A lysine projecting from a strand marked this site on a lysozyme family protein from Clostridioides difficile, with a tryptophan and a pair of threonines nearby. The binder was an antibody Fv. Every rise or fall in binding, like every structure described here, came from computation and was never checked by measurement.

Target sequence: SSKNQGIDDLNVAIQSYNYGGGYVGYVAGKGKKHTFNLAESFAREKSGGKKVTYTNPIAIAKNGGWRYGYGNMFYVELVNQYLTVPQVSGELAQKVMNEALKYQGW

Starting design: VH: QVQLKESGPGLVAPSQSLSITCTVSGFSLTKYGVNWVRQPPGKGLEWLGMIDHDDDKYYNSALKSRLSISKDNSKSQVFLKMNSLHTDDTARYYCARLGPTPELYWGQGTTLTVSS VL: DIQMTQSPASLSASVGETVTITCRASGNVYNYLAWYQQKQGKSPQLLVYYASKLKDGVPSRFSGSGSGTQYSLKINSLQPEDFGSYYCQHLYEIPLTFGGGTKLEIK

Binder residues are labelled HC (heavy chain) or LC (light chain), and unlabelled residues belong to the target. Numbering runs sequentially along each chain and follows no antibody scheme. Each round was built on, and compared with, the baseline, meaning the best design up to that point.

## Round 1

HC His53→Phe, HC Pro102→Gly and LC Tyr32→Val were made together, and computed binding went down. HC His53 had rested against Trp66, while HC Pro102 and LC Tyr32 covered Thr53 and Thr55, the tyrosine also hydrogen bonding to the Thr55 backbone. The variant could not be placed reliably, so its contacts were unknown, but the smaller glycine and valine may have left the threonines uncovered.

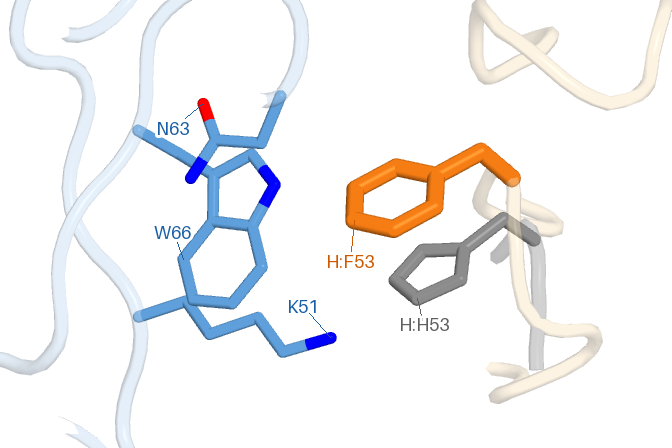
HC His53→Phe near Lys51, Asn63 and Trp66, with the old side chain gray, the new one orange and target residues blue. These views use one predicted model apiece and draw its polar contacts as dashes; only those that persist from model to model count as bonds in the text.

## Round 2

Pairing LC Tyr32→Pro with LC Glu93→Val was computed to be unfavorable. Proline lacks the tyrosine's reach toward Thr55, and valine cannot replace the salt bridge from LC Glu93 to Lys50. Either loss could have mattered, though no dependable structure emerged.

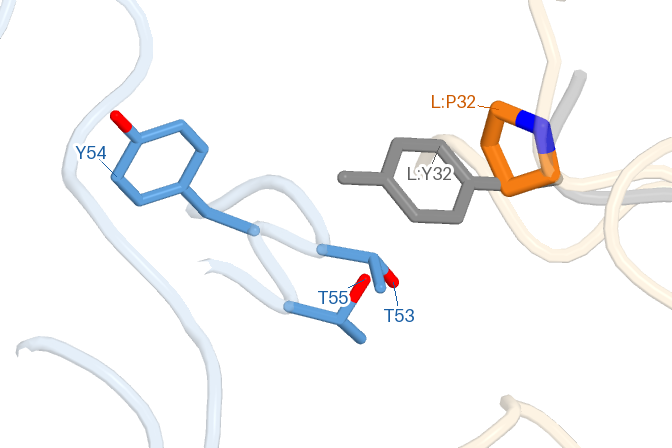
LC Tyr32→Pro beside Thr53, Tyr54 and Thr55.

## Round 3

With HC Tyr32→Asn, HC His53→Glu and HC Pro100→Ile, computed binding fell. The original rings had lain against Gly64, Trp66 and Ile60, respectively. The new arrangement was uncertain, but the polar replacements probably offered less packing surface, and removing proline may have loosened CDR-H3.

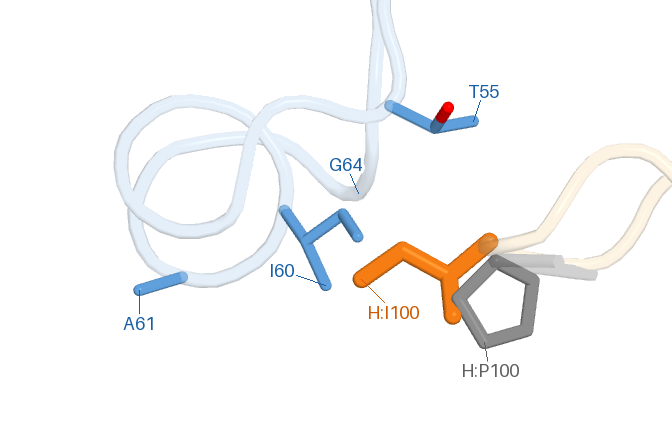
HC Pro100→Ile with Thr55, Ile60, Ala61 and Gly64.

## Round 4

HC Pro102→Phe, LC Leu91→Arg and LC Tyr92→Asn lowered computed binding. Both LC residues had hydrogen bonded to Thr53 through their backbones, and LC Tyr92 also leaned on Val52. Backbone bonds can survive a substitution, but only if the loop keeps its place. The variant had no clear pose, and crowding around Thr53, where HC Pro102 also sat, was one possible cause.

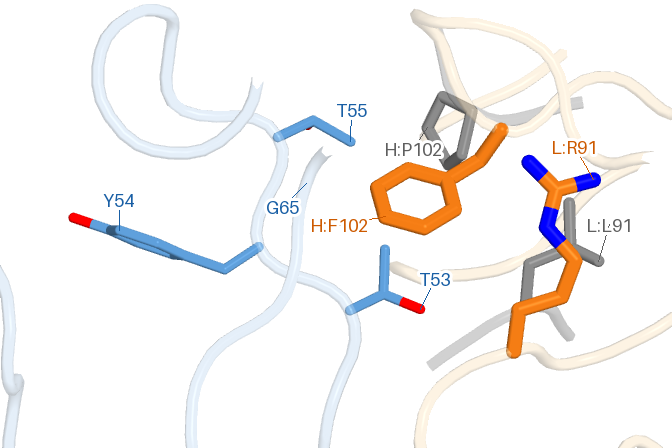
HC Pro102→Phe and LC Leu91→Arg near Thr53, Tyr54 and Thr55.

## Round 5

LC Leu91→Tyr, made alone, was computed to be unfavorable, so the starting design remained the baseline. The leucine's bond to Thr53 used backbone atoms that tyrosine also has. The larger ring may therefore have disturbed CDR-L3 indirectly, although no trustworthy pose was available to show this.

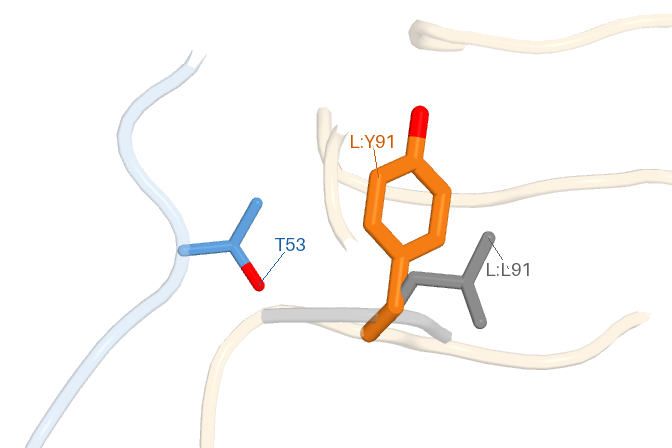
LC Leu91→Tyr next to Thr53.

## Round 6

HC Asp52→Tyr, HC His53→Asn and LC Tyr92→Trp were made together, and computed binding went up. The binder shifted on the target. HC Tyr52 gave up the aspartate's salt bridge to Lys51 and packed against Lys51 and Trp66, while HC Asp56 gained a salt bridge to that lysine. This pairing suits lysine, whose hydrocarbon stem can lie along a ring while its charged tip meets an acid. HC Asn53 exchanged the histidine's packing on Trp66 for a hydrogen bond and settled against Asn63.

There were losses too. LC Trp92 only grazed Thr53, without the tyrosine's backbone bonds or Val52 contact. HC Pro100 left Ile60, and LC Tyr32 lost its bond to Thr55. No single change could be credited, and all three entered the baseline.

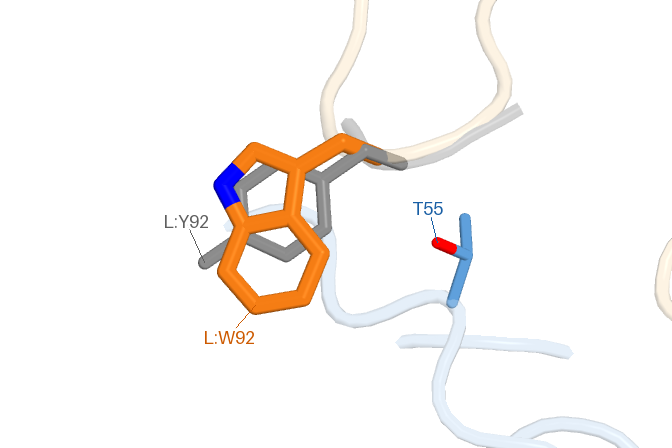
LC Tyr92→Trp shown with Thr55.

## Round 7

After HC Leu98→Tyr and LC Tyr32→Asp, computed binding dropped sharply. HC Leu98 had only brushed Thr55 and Gly64, and LC Tyr32 now hardly reached Thr55, so lost contacts explained little. The variant's position was unresolved. Added bulk in CDR-H3 or a charge beside the neutral threonine may have been poorly accommodated.

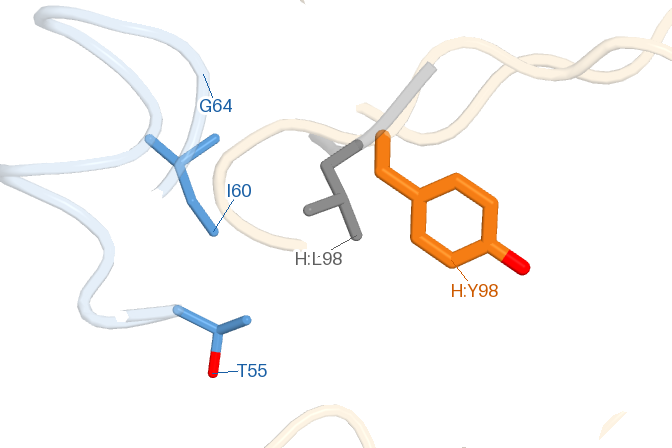
HC Leu98→Tyr among Thr55, Ile60 and Gly64.

## Round 8

The combination of HC Asp54→Glu, HC Gly99→Glu and LC Leu96→Pro was computed to be strongly unfavorable. Only HC Asp54 had held a steady contact, a salt bridge to Lys51. Glutamate keeps that charge but carries it farther out, and the other changes could have reshaped their loops. Without a credible pose, these possibilities could not be separated.

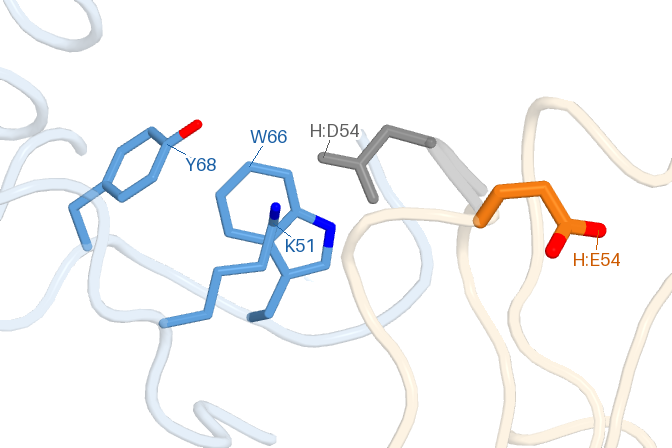
HC Asp54→Glu near Lys51, Trp66 and Tyr68.

## Round 9

HC Tyr52→Ile with LC Trp92→Thr sent computed binding far down. Both changes replaced a broad ring with a short, branched side chain, and no reliable complex resulted. HC Tyr52 seemed to have more to lose, since it lay against Lys51 and Trp66 while LC Trp92 only skimmed Thr53, but neither change was tested alone.

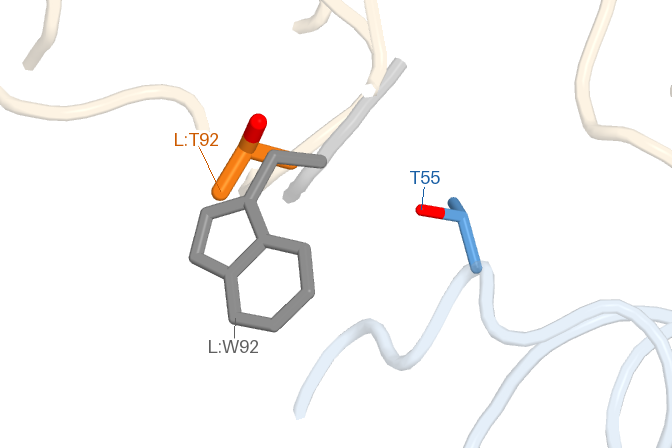
LC Trp92→Thr shown with Thr55.

## Round 10

The pair HC Gly99→Val and HC Glu103→Asp was computed to be favorable. Neither position had touched the target consistently, and HC Asp103 still did not. HC Val99 now made light contact with Thr55, Ile60 and Gly64, and neighboring HC Pro100 came to rest on Thr53 and Thr55. Valine restricts a backbone much more than glycine does, so it may have steadied CDR-H3, though the aspartate could also have contributed. Both changes were carried forward.

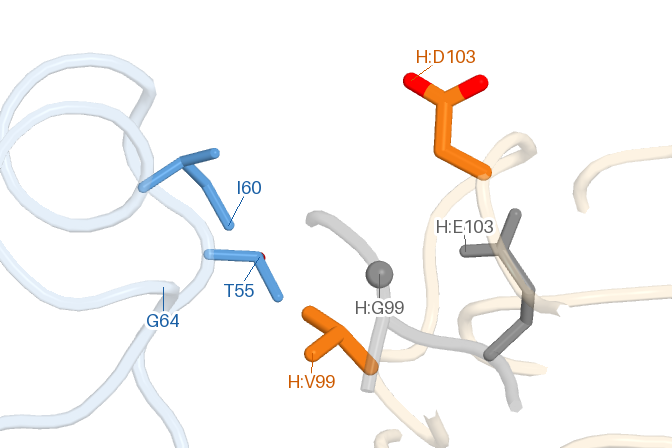
HC Gly99→Val and HC Glu103→Asp with Thr55, Ile60 and Gly64.

## Round 11

With HC Pro100→Lys, LC Tyr32→Phe and LC Trp92→Phe, computed binding went down steeply. In the baseline, HC Pro100 and LC Tyr32 both covered Thr53 and Thr55, while LC Trp92 now lay on Val52 and bonded to Thr53 through its backbone. The variant could not be positioned with confidence. A flexible, charged lysine probably suited this neutral patch poorly, but the trimmed aromatic side chains may have shared the blame.

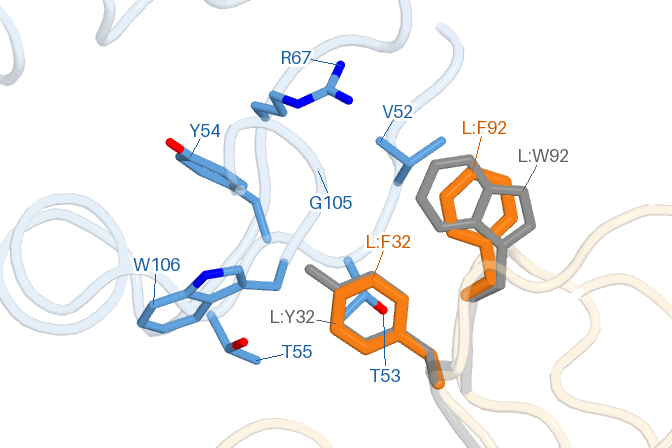
LC Trp92→Phe and LC Tyr32→Phe near Val52, Thr53, Tyr54 and Thr55.

## Round 12

HC Tyr32→Glu and HC Asp56→Asn were together computed to be very unfavorable. The first removed a ring from Gly64, where the absence of a side chain lets a flat group approach the backbone. The second removed a charge that had paired with Lys51. Either could have accounted for the drop, and the new contacts were undetermined.

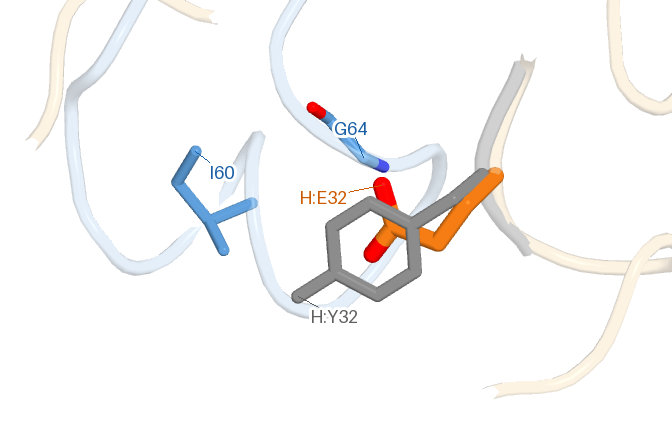
HC Tyr32→Glu beside Ile60 and Gly64.

## Round 13

The single change LC Ile94→Ala raised computed binding and joined the baseline. Neither isoleucine nor alanine made a lasting contact with the target, so the contacts did not explain the gain. An indirect effect on the shape of CDR-L3 was possible.

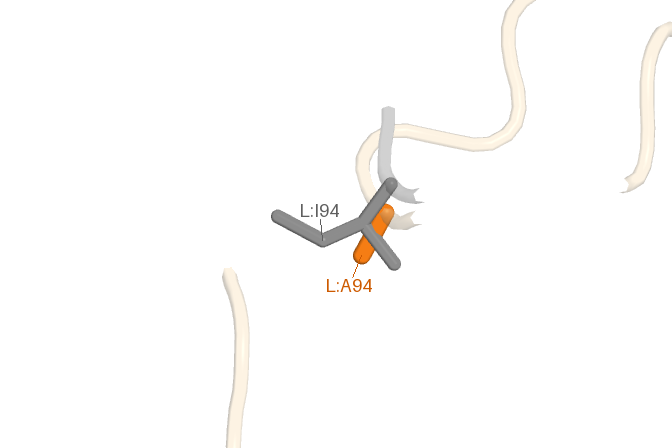
LC Ile94→Ala, with no target residue close enough to be drawn.

## Round 14

When HC Asn53→Phe was combined with LC Tyr32→Val, computed binding fell a long way. HC Asn53 had touched Asn63 and hydrogen bonded to Trp66. LC Tyr32 had covered Thr53 and Thr55 and, in this baseline, once again bonded to the Thr55 backbone. No convincing pose emerged, but neither new side chain can form hydrogen bonds, which plausibly hurt both regions.

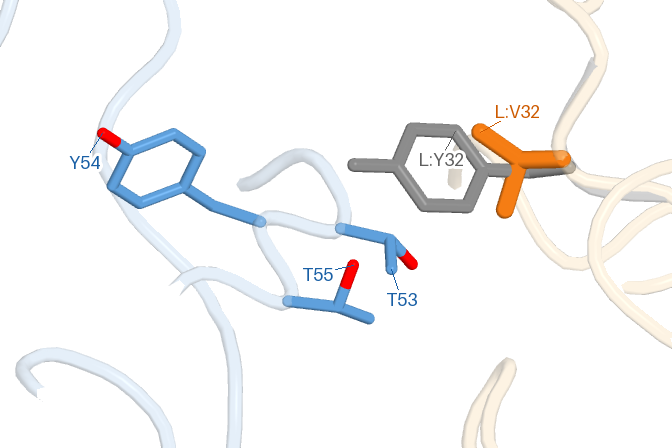
LC Tyr32→Val next to Thr53, Tyr54 and Thr55.

## Round 15

HC Asn53→Ser was computed to be unfavorable. Serine hydrogen bonded to the Asn63 backbone, but gave up the asparagine's packing on that residue and its bond to Trp66. HC Asp54 gained contact with Trp66, apparently without making up the difference. The longer amide seemed better able to span Asn63 and Trp66.

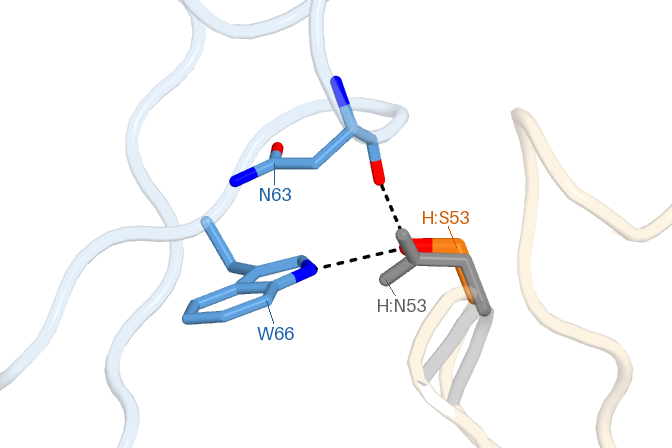
HC Asn53→Ser with Asn63 and Trp66.

## Round 16

On its own, HC Asp56→Asn drove computed binding sharply down. Asparagine is about the size of aspartate but neutral, so the result pointed to the salt bridge with Lys51, even though the variant's pose was uncertain. It also suggested that this change could have been enough to cause the loss in round 12.

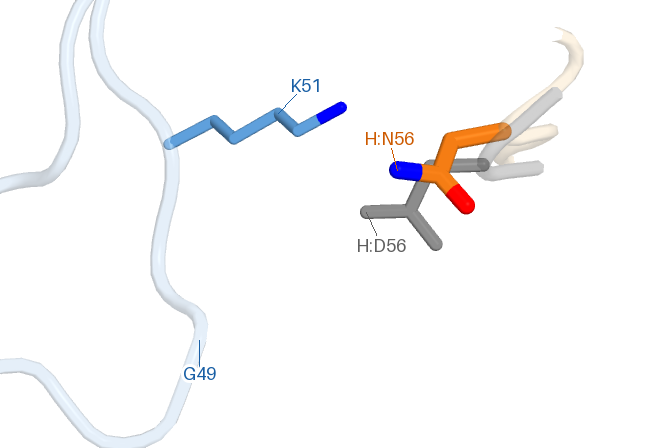
HC Asp56→Asn near Gly49 and Lys51.

## Round 17

HC Tyr32→His left computed binding essentially unchanged, and the baseline kept its tyrosine. Histidine still lay on Gly64 but no longer reached Ile60, and LC Tyr32 lost its bond to the Thr55 backbone. A smaller ring over Gly64 thus seemed sufficient, and the lost contacts appeared to cost little.

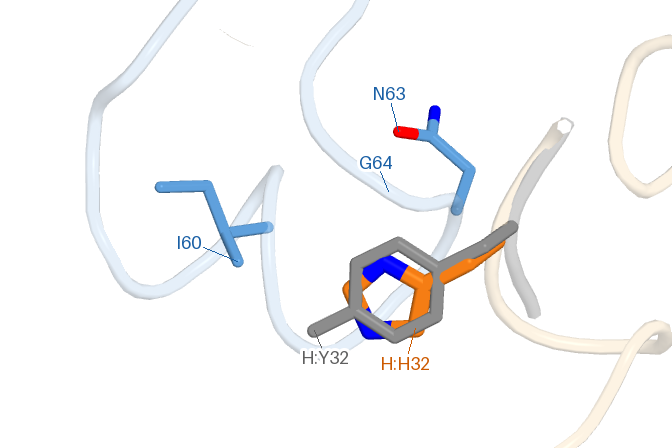
HC Tyr32→His among Ile60, Asn63 and Gly64.

## Round 18

With HC Asp54→Asn, computed binding went down, and the change was not kept. In place of the salt bridge to Lys51, the asparagine packed against Trp66 and hydrogen bonded to Tyr68. HC Asp56 gained a salt bridge to Arg44 and packing on Lys51, and HC Lys31 settled against Ala61. Meanwhile HC Tyr32 left Ile60, HC Thr101 left Thr55, and LC Tyr32 lost its bond to the Thr55 backbone. The new contacts apparently did not repay the lost charge pair and the accompanying rearrangement.

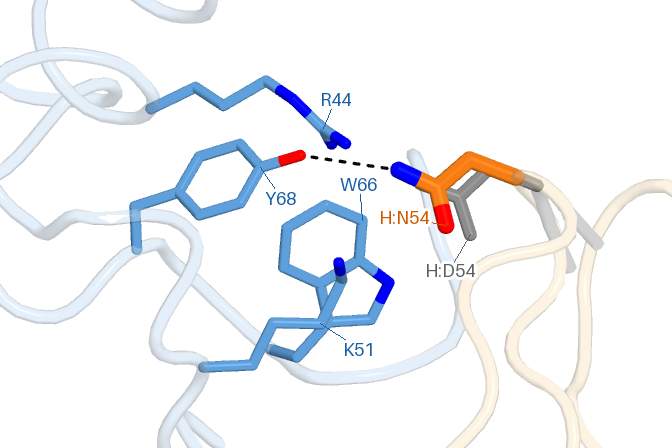
HC Asp54→Asn with Arg44, Lys51, Trp66 and Tyr68.

## The final design

The best design overall came from round 13: VH: QVQLKESGPGLVAPSQSLSITCTVSGFSLTKYGVNWVRQPPGKGLEWLGMIYNDDDKYYNSALKSRLSISKDNSKSQVFLKMNSLHTDDTARYYCARLVPTPDLYWGQGTTLTVSS VL: DIQMTQSPASLSASVGETVTITCRASGNVYNYLAWYQQKQGKSPQLLVYYASKLKDGVPSRFSGSGSGTQYSLKINSLQPEDFGSYYCQHLWEAPLTFGGGTKLEIK

It carried HC Asp52→Tyr, HC His53→Asn, HC Gly99→Val, HC Glu103→Asp, LC Tyr92→Trp and LC Ile94→Ala. Its computed binding was far above that of the starting design, and its interface was predicted with moderate confidence.

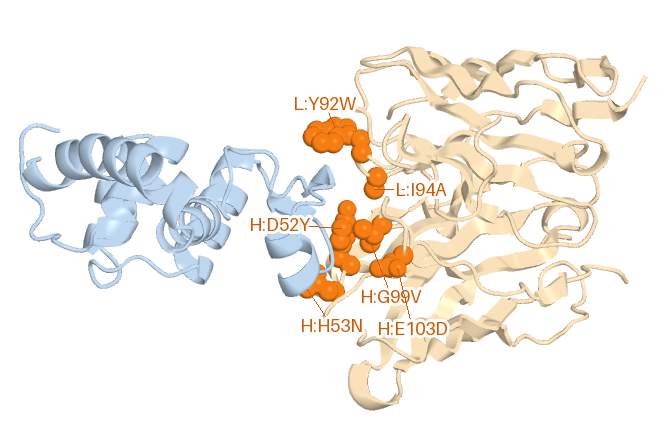
The whole final complex, with the target pale blue, the binder pale orange and side chains that differ from the start as orange spheres.

## What this target wanted

Around Lys51, the predictions favored negative charge from HC Asp54 and HC Asp56. Neutralizing either lowered computed binding, especially at HC Asp56. Beside them, the favored design had an aromatic HC Tyr52 against Lys51 and Trp66, although that ring was never tested alone, and an amide at HC Asn53, which served Asn63 and Trp66 better than serine did.

Along Val52, Thr53 and Thr55, the predictions favored uncharged rings at HC Pro100, LC Tyr32 and LC Trp92, with the backbones of LC Leu91 and LC Trp92 bonding to Thr53. Most of that evidence came from grouped changes. Over Gly64, either tyrosine or histidine served at HC position 32. Hydrogen bonds to the target's backbone completed the interface, from HC Lys31 to Ala61 and Gly64 and from HC Tyr58 to Gly49, though neither binder position was varied. At the margins, the predictions preferred a small LC Ala94 and the pair of HC Val99 and HC Asp103.

They argued against removing the acids around Lys51 and against tyrosine at LC position 91. Less certainly, they disfavored placing charges beside the threonines or replacing the interface's aromatic rings with small, nonaromatic side chains.